# A minibinder against a ComFB family protein

The target is a late competence development protein of the ComFB family, from Bacillota, and its sequence may represent one domain.

Target sequence: MPGYQNVMELLVEQMYSSVVSTLDCCACPLCKADIMAYALNQLPPKYVALREGEAYPKLFILQKEYRTRVAAALVHAAAVVRENPRHGPEDYVAPGK

The site is mostly helical and mixes nonpolar, polar and charged side chains. It is approached by a 92-residue minibinder.

Starting design: GKSIFEKLDEFLARLFNRGGRSSYSPVERILFEFIREIKIDFSRISEKELEKKIEKFFEENGYKEKYSEDELEFLRDVIPYLILEFAKELNQ

Predicted complex (target, then binder):
């Protein structure tokens, strides 16, 4: 069966994973989820239909306009989450290299 | 009046909803370094000119040795964006 996907979710996850240390925010699963959710709420959704067996719509991840929007959203989201942690400092996880 | 760096600090504080006592993130710190080192005419700025200037900055400051290609591409996207948004505020 064909499926569908909001490609902004894919872009946000891929970019976050690649640049997490540059965001200077706790890397625990809760902070990651907060960053991802905050960023996605600032981005217009971009749903695309996927053919059966198709996992990834390459054309959308190559477009600079989408990459720039996601990068800006992640920087903004990370700053917000860093200033508003939902856990104590003992739960802080340093971002990877 | 206020210096360009004081205006930039205020802009970043508003943009990132910062309380004013936090240290700068790596992106913010790089933005200050870029603006300090590279002359920018904020009244006449284009994305293509900024892309050239950021490559010169990366070369002169050893960024290609310090950052992954994904991180460099991220900086190529976000730094010019922030400069253009700041320029809009300066020229309002």
């Amino acid at each position: 069966m064909p499926g569908y996907q909001n490609v902004m979710e894919l872009l946000v996850e891929q970019m976050y994973s690649s640049v997490v240390s540059t965001l200077d925010c706790c890397a625990c699963p809760l902070c990651k989820a907060d960053i991802m959710a905050y960023a996605l709420n600032q981005l217009p959704p971009k749903y695309v239909a996927l053919r059966e067996g198709e996992a990834y719509p390459k054309l959308f991840i190559l477009q600079k306009e989408y990459r720039t929007r996601v990068a800006a959203a992640l920087v903004h989201a990370a700053a917000v989450v860093r200033e508003n942690p939902r856990h104590g400092p003992e739960d802080y996880v340093a971002p990877g290299k | 009046g206020k210096s360009i760096f004081e205006k930039l600090d205020e802009f970043l504080a508003r943009l990132f909803n910062r309380g004013g006592r936090s240290s700068y993130s790596p992106v913010e710190r790089i933005l200050f370094e870029f603006i300090r080192e590279i002359k920018i005419d904020f009244s006449r700025i284009s994305e293509k000119e900024l892309e050239k200037k950021i490559e010169k900055f990366f070369e002169e400051n050893g960024y290609k040795e310090k950052y992954s290609e994904d991180e460099l591409e991220f900086l190529r996207d976000v730094i010019p964006y922030l400069i253009l948004e700041f320029a809009k505020e300066l020229n309002q």

All structures and binding outcomes here are computed, not measured. Each variant makes its substitutions in the best design so far, initially the starting design, and is compared with it.

## Glu71 to Gln

The binder's Glu71, in helix 4, packs on the target's Val19 and hydrogen-bonds to its Ser21. With Gln here, the variant is likely a far poorer binder, and it has no reliable pose. Gln keeps the shape but cannot accept hydrogen bonds as a carboxylate does, which may matter here.

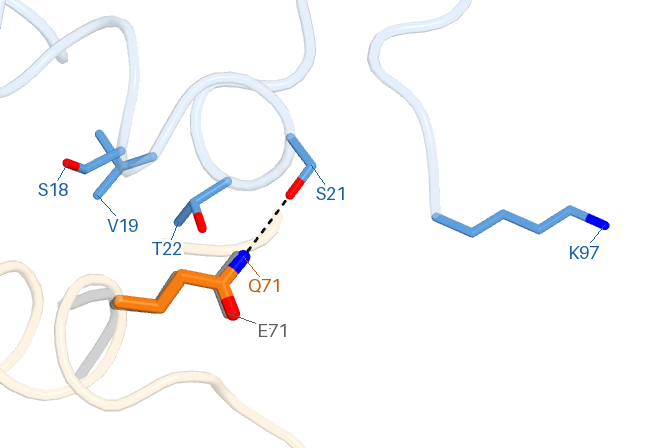
Glu71 to Gln near the target's Val19, Ser21 and Thr22, with the old side chain gray, the new one orange and target residues blue. Throughout, dashed lines are the polar contacts of just the one model drawn; some don't hold up in repeat predictions, and the text doesn't count them.

## Ser25 to Asp and Leu75 to Asn

The binder's loop residue Ser25 grazes the target's Asp24 and Arg82, while Leu75 in helix 4 brushes the target's Thr22. Following both substitutions, the complex is predicted to be much less stable. No dependable arrangement emerges. Repulsion from Asp24 or weaker packing within the binder could be responsible.

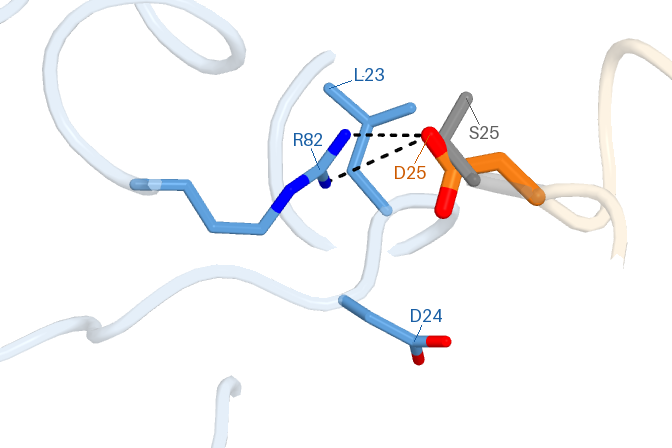
Ser25 to Asp beside the target's Leu23, Asp24 and Arg82.

## Leu15 to Lys and Leu82 to Tyr

The binder's Leu15, in helix 1, makes a backbone hydrogen bond to the target's His76, and Leu82 in helix 4 has no lasting target contact. For this pair, predicted binding is up, and both substitutions are kept. Tyr82 packs on the target's Val75, whereas Lys15 only skims His76. The ring's longer reach is a plausible cause, though neither change is tested alone.

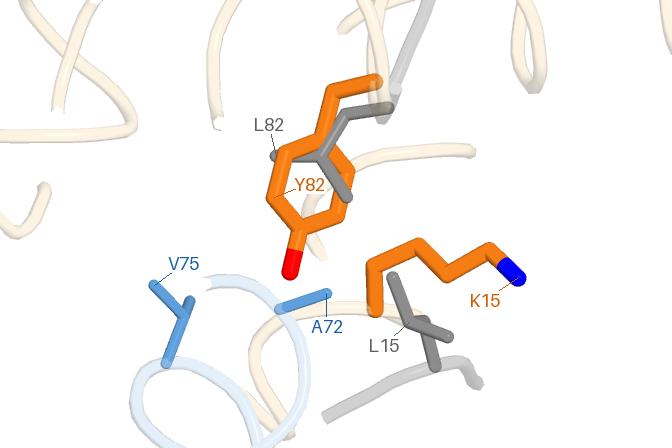
Leu82 to Tyr and Leu15 to Lys, with the target's Ala72 and Val75.

## Glu73 to Gln and Tyr81 to Phe

In binder helix 4, Glu73 lightly touches the target's Arg67, and Tyr81 rests on its Thr68 and Ala72. Modeling suggests that these substitutions greatly loosen binding. The pose becomes uncertain. One removes a charge near Arg67 and the other a hydroxyl, and their effects cannot be separated.

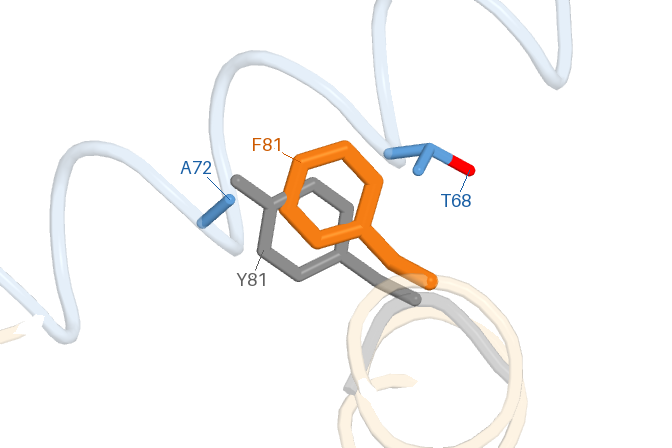
Tyr81 to Phe against the target's Thr68 and Ala72.

## Asp70 to Pro and Glu71 to Asn

The binder's Asp70, in helix 4, packs on and hydrogen-bonds to the target's Ser18. Glu71 lies on the target's Val19 and now bonds to both Ser21 and Thr22. Predicted affinity after the two substitutions is reduced. Both new residues make only glancing contact. Pro has no polar group and Asn is shorter than Glu, so lost hydrogen bonds probably outweigh the contacts gained elsewhere.

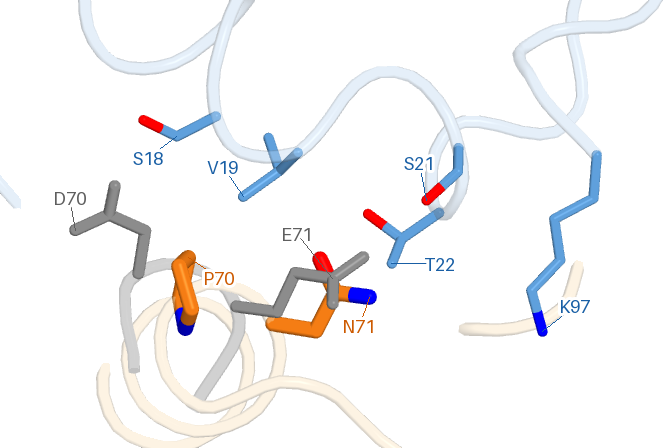
Glu71 to Asn and Asp70 to Pro near the target's Ser18, Val19, Ser21 and Thr22.

## Phe16 to Leu

The binder's Phe16, in helix 1, packs on the target's Val75. With Leu, the variant is likely a better binder, and it becomes the best design so far. Leu16 touches both Val75 and His76, and the binder's Val27 and Val78 also come to rest on Val75. A smaller hydrophobic side chain may let the surfaces settle closer together.

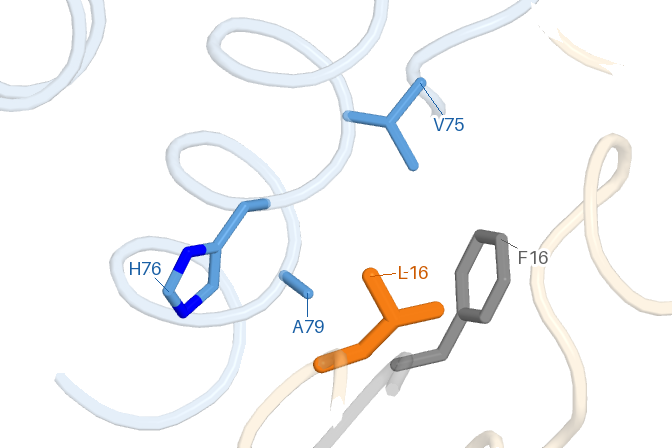
Phe16 to Leu beside the target's Val75, His76 and Ala79.

## Tyr82 to Lys

The binder's Tyr82 lies against the target's Val75. Following its replacement by Lys, the complex is expected to be far less stable. The binder finds no convincing placement, perhaps because a flexible, charged chain covers valine poorly compared with a ring.

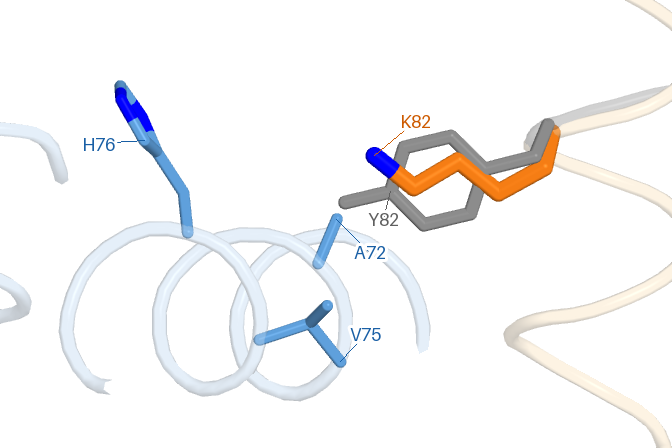
Tyr82 to Lys, laid onto the earlier design's pose, near the target's Ala72, Val75 and His76.

## Arg18 to Ile

Arg18 sits in a binder loop and makes no consistent contact with the target. With Ile, computed binding rises, and the substitution is retained. Ile18 packs on the target's Ala79 and Glu83, while the binder's Leu16 gains Ala79 and its Asn17 gains the target's His76. The compact nonpolar group appears to extend the packed surface along the target helix.

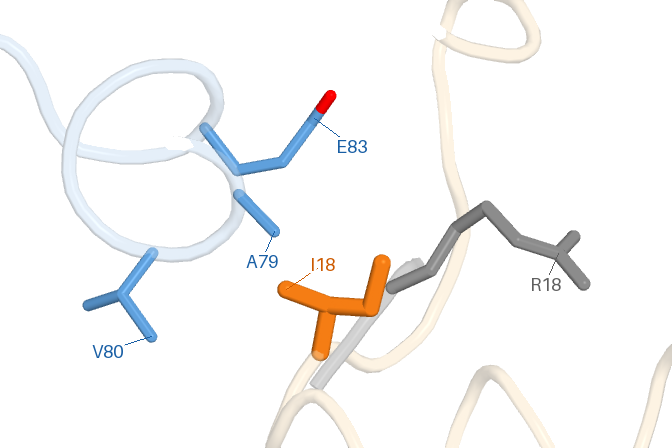
Arg18 to Ile with the target's Ala79, Val80 and Glu83.

## Leu16 to Lys and Arg21 to His

The binder's Leu16 now covers the target's Val75, His76 and Ala79, and its loop residue Arg21 just reaches the target's Glu83. The modeled complex suggests that this pair sharply weakens binding. No pose can be trusted. A charge on the largely nonpolar patch is the likelier cause, although His21 may contribute.

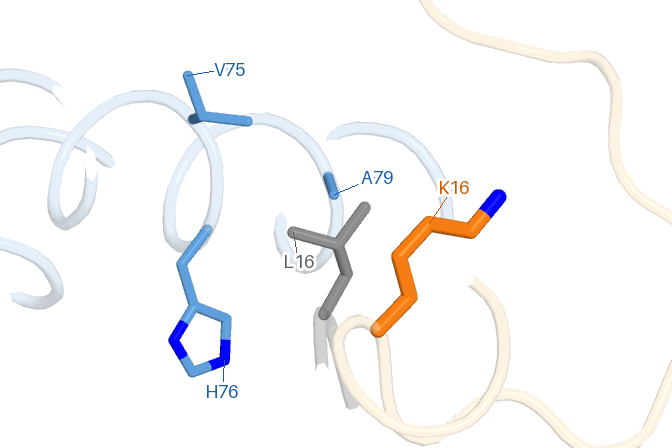
Leu16 to Lys, laid onto the earlier design's pose, with the target's Val75, His76 and Ala79.

## Asp77 to Gln

The binder's Asp77, in helix 4, forms salt bridges with the target's Lys64 and Arg67 and packs on its Thr68. Expected affinity with Gln is greatly reduced, and the binding geometry is unresolved. The neutral amide presumably gives up the salt bridges without offering enough in return.

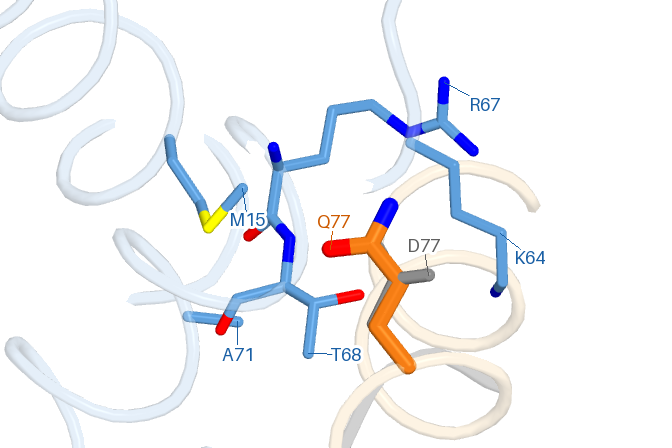
Asp77 to Gln, laid onto the earlier design's pose, near the target's Lys64, Arg67, Thr68 and Ala71.

## Ser22 to Asn and Glu47 to Gln

The binder's loop residue Ser22 brushes the target's Glu83, and Glu47 in helix 3 grazes the target's Lys64. This variant is likely a much poorer binder. Neither new residue holds a contact, the binder's Ser23 loses its hydrogen bond to the target's Arg82, and Asn17 leaves the target's His76. A shifted loop or the missing charge near Lys64 could account for the drop.

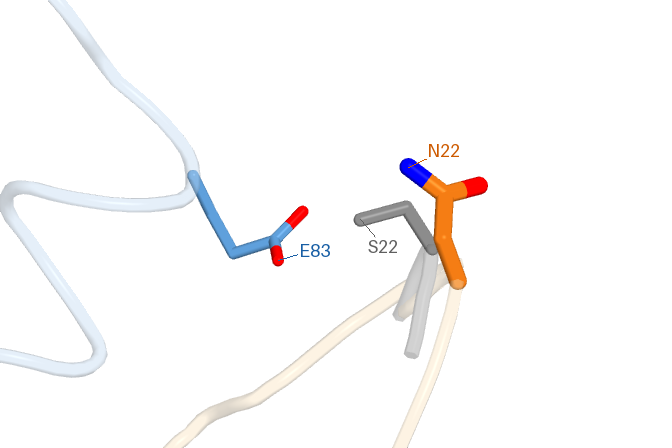
Ser22 to Asn near the target's Glu83.

## Glu71 to Lys

The binder's Glu71 still engages the target's Val19, Ser21 and Thr22. Following the change to Lys, the complex is predicted to be less stable. Lys71 keeps a hydrogen bond to Ser21 but loses the other contacts, which probably explains the decline. The contacts do not explain why reversing the charge appears to cost less than Gln did.

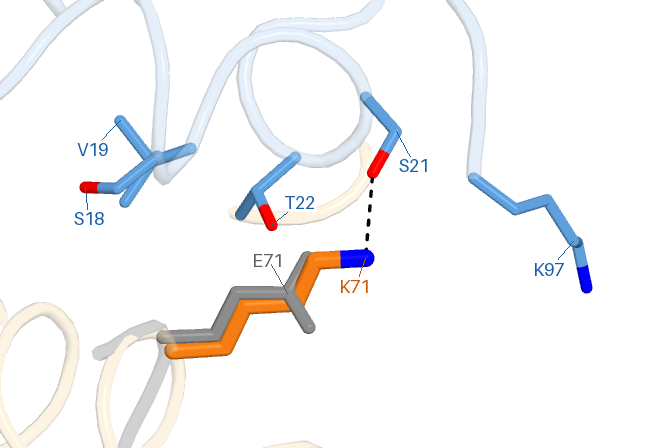
Glu71 to Lys beside the target's Val19, Ser21 and Thr22.

## Glu71 to Ile

Here Ile replaces the same binder glutamate, with its packing on Val19 and bonds to Ser21 and Thr22 of the target. Predicted binding is steeply down, with no settled pose. Ile cannot hydrogen-bond through its side chain, and the series at this position suggests that Glu's reach and carboxylate are both useful.

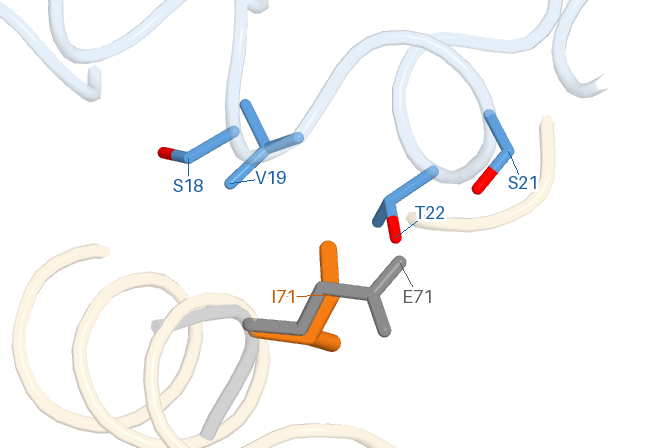
Glu71 to Ile, laid onto the earlier design's pose, near the target's Val19, Ser21 and Thr22.

## Val27 to Ile and Tyr82 to Met

The binder's Val27, in helix 2, and Tyr82 both press on the target's Val75. Modeling suggests that these substitutions loosen binding severely. The binder's placement is doubtful. Both new residues are nonpolar, so shape may be the issue, through either crowding by Ile or loss of the ring.

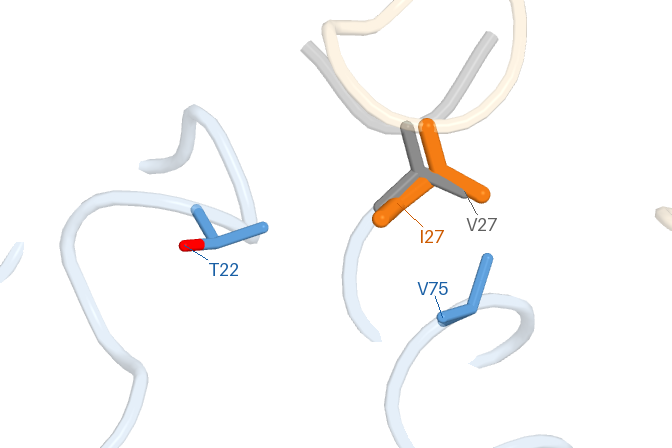
Val27 to Ile with the target's Thr22 and Val75.

## Asn17 to Glu and Asp77 to Leu

The binder's loop residue Asn17 packs on the target's His76, while Asp77 pairs with the target's Lys64 and Arg67 and touches Thr68. Predicted affinity after both substitutions is improved, and they are carried forward.

Glu17 stays on His76 and adds hydrogen bonds to it and to the target's Tyr38. Leu77 packs on the target's Lys64, Arg67, Thr68 and Ala71, and the binder's Glu51 forms a salt bridge with Lys64. Lys and Arg have long hydrocarbon stems, which may let Leu compensate for the lost charge where Gln does not. The gain cannot be assigned to either substitution alone.

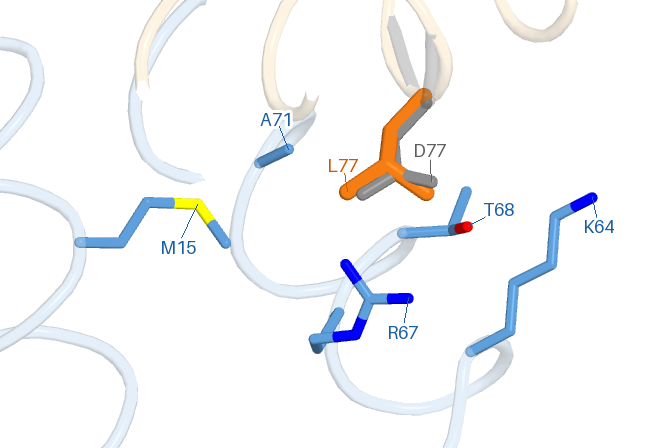
Asp77 to Leu among the target's Met15, Lys64, Arg67, Thr68 and Ala71.

## Asp70 to Ser

The binder's Asp70 at this stage simply packs on the target's Ser18. With Ser, the variant is likely a far weaker binder, and it lacks a well-defined pose. So modest a contact does not explain a loss this large.

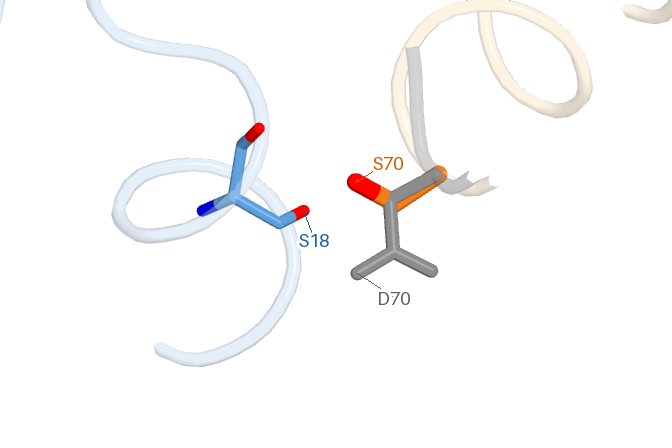
Asp70 to Ser, laid onto the earlier design's pose, beside the target's Ser18.

## Leu16 to Lys

The binder's Leu16 spans the target's Val75, His76 and Ala79. Following this single substitution, the computed complex is much less stable, and no credible pose remains. Lys16 is thus sufficient for a large predicted loss without His21, probably because its charge is costly to bury.

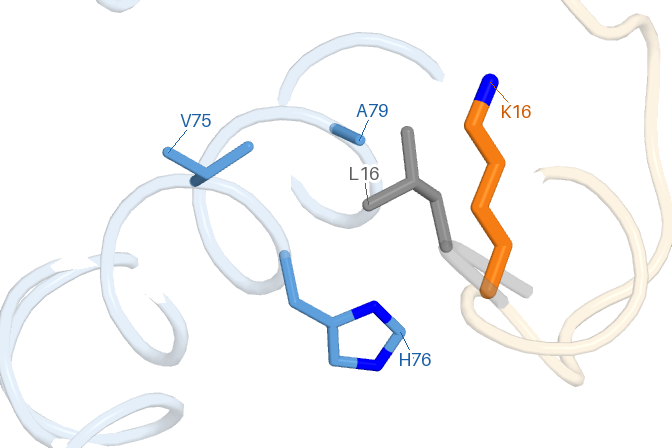
Leu16 to Lys against the target's Val75, His76 and Ala79.

## What the predictions favor

The best design overall carries Lys15, Leu16, Glu17, Ile18, Leu77 and Tyr82. It is predicted to bind far better than the starting design, with a confidently modeled interface.

Final design: GKSIFEKLDEFLARKLEIGGRSSYSPVERILFEFIREIKIDFSRISEKELEKKIEKFFEENGYKEKYSEDELEFLRLVIPYYILEFAKELNQ

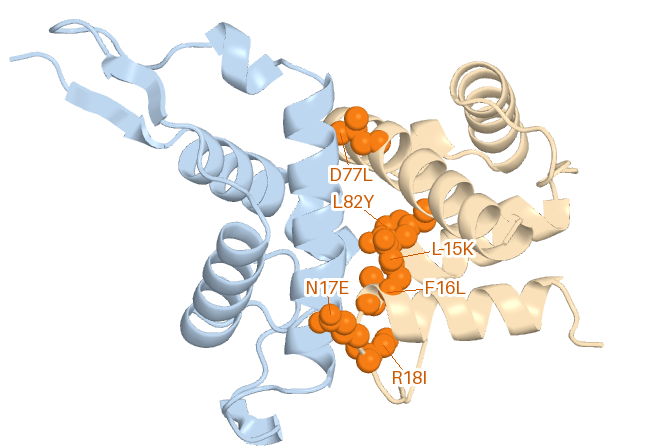
The final complex, with the target pale blue, the binder pale orange and side chains that differ from the start as orange spheres.

The predictions favor a well-fitted hydrophobic center around the target's Val75, covered by the binder's Leu16, Val27, Phe74, Val78 and Tyr82. Phe74, never varied, also reaches the target's Met15, Val19, Thr22, Leu23 and Ala71. The binder's Ile18 extends this surface to the target's Ala79, its Tyr81 covers Thr68 and Ala72, and its Leu77 lies along Lys64 and Arg67.

Around that center, the models favor acidic binder residues: Asp70 at the target's Ser18, Glu71 at Ser21 and Thr22, Glu17 at Tyr38 and His76, and Glu47 and Glu51 at Lys64. The binder's Ser23 adds hydrogen bonds to the target's Arg82.

They disfavor Lys at binder positions 16 and 82, Gln at 77, and every tested replacement of Asp70 or Glu71. Even conservative changes, such as Glu71 to Gln, can carry a large predicted cost.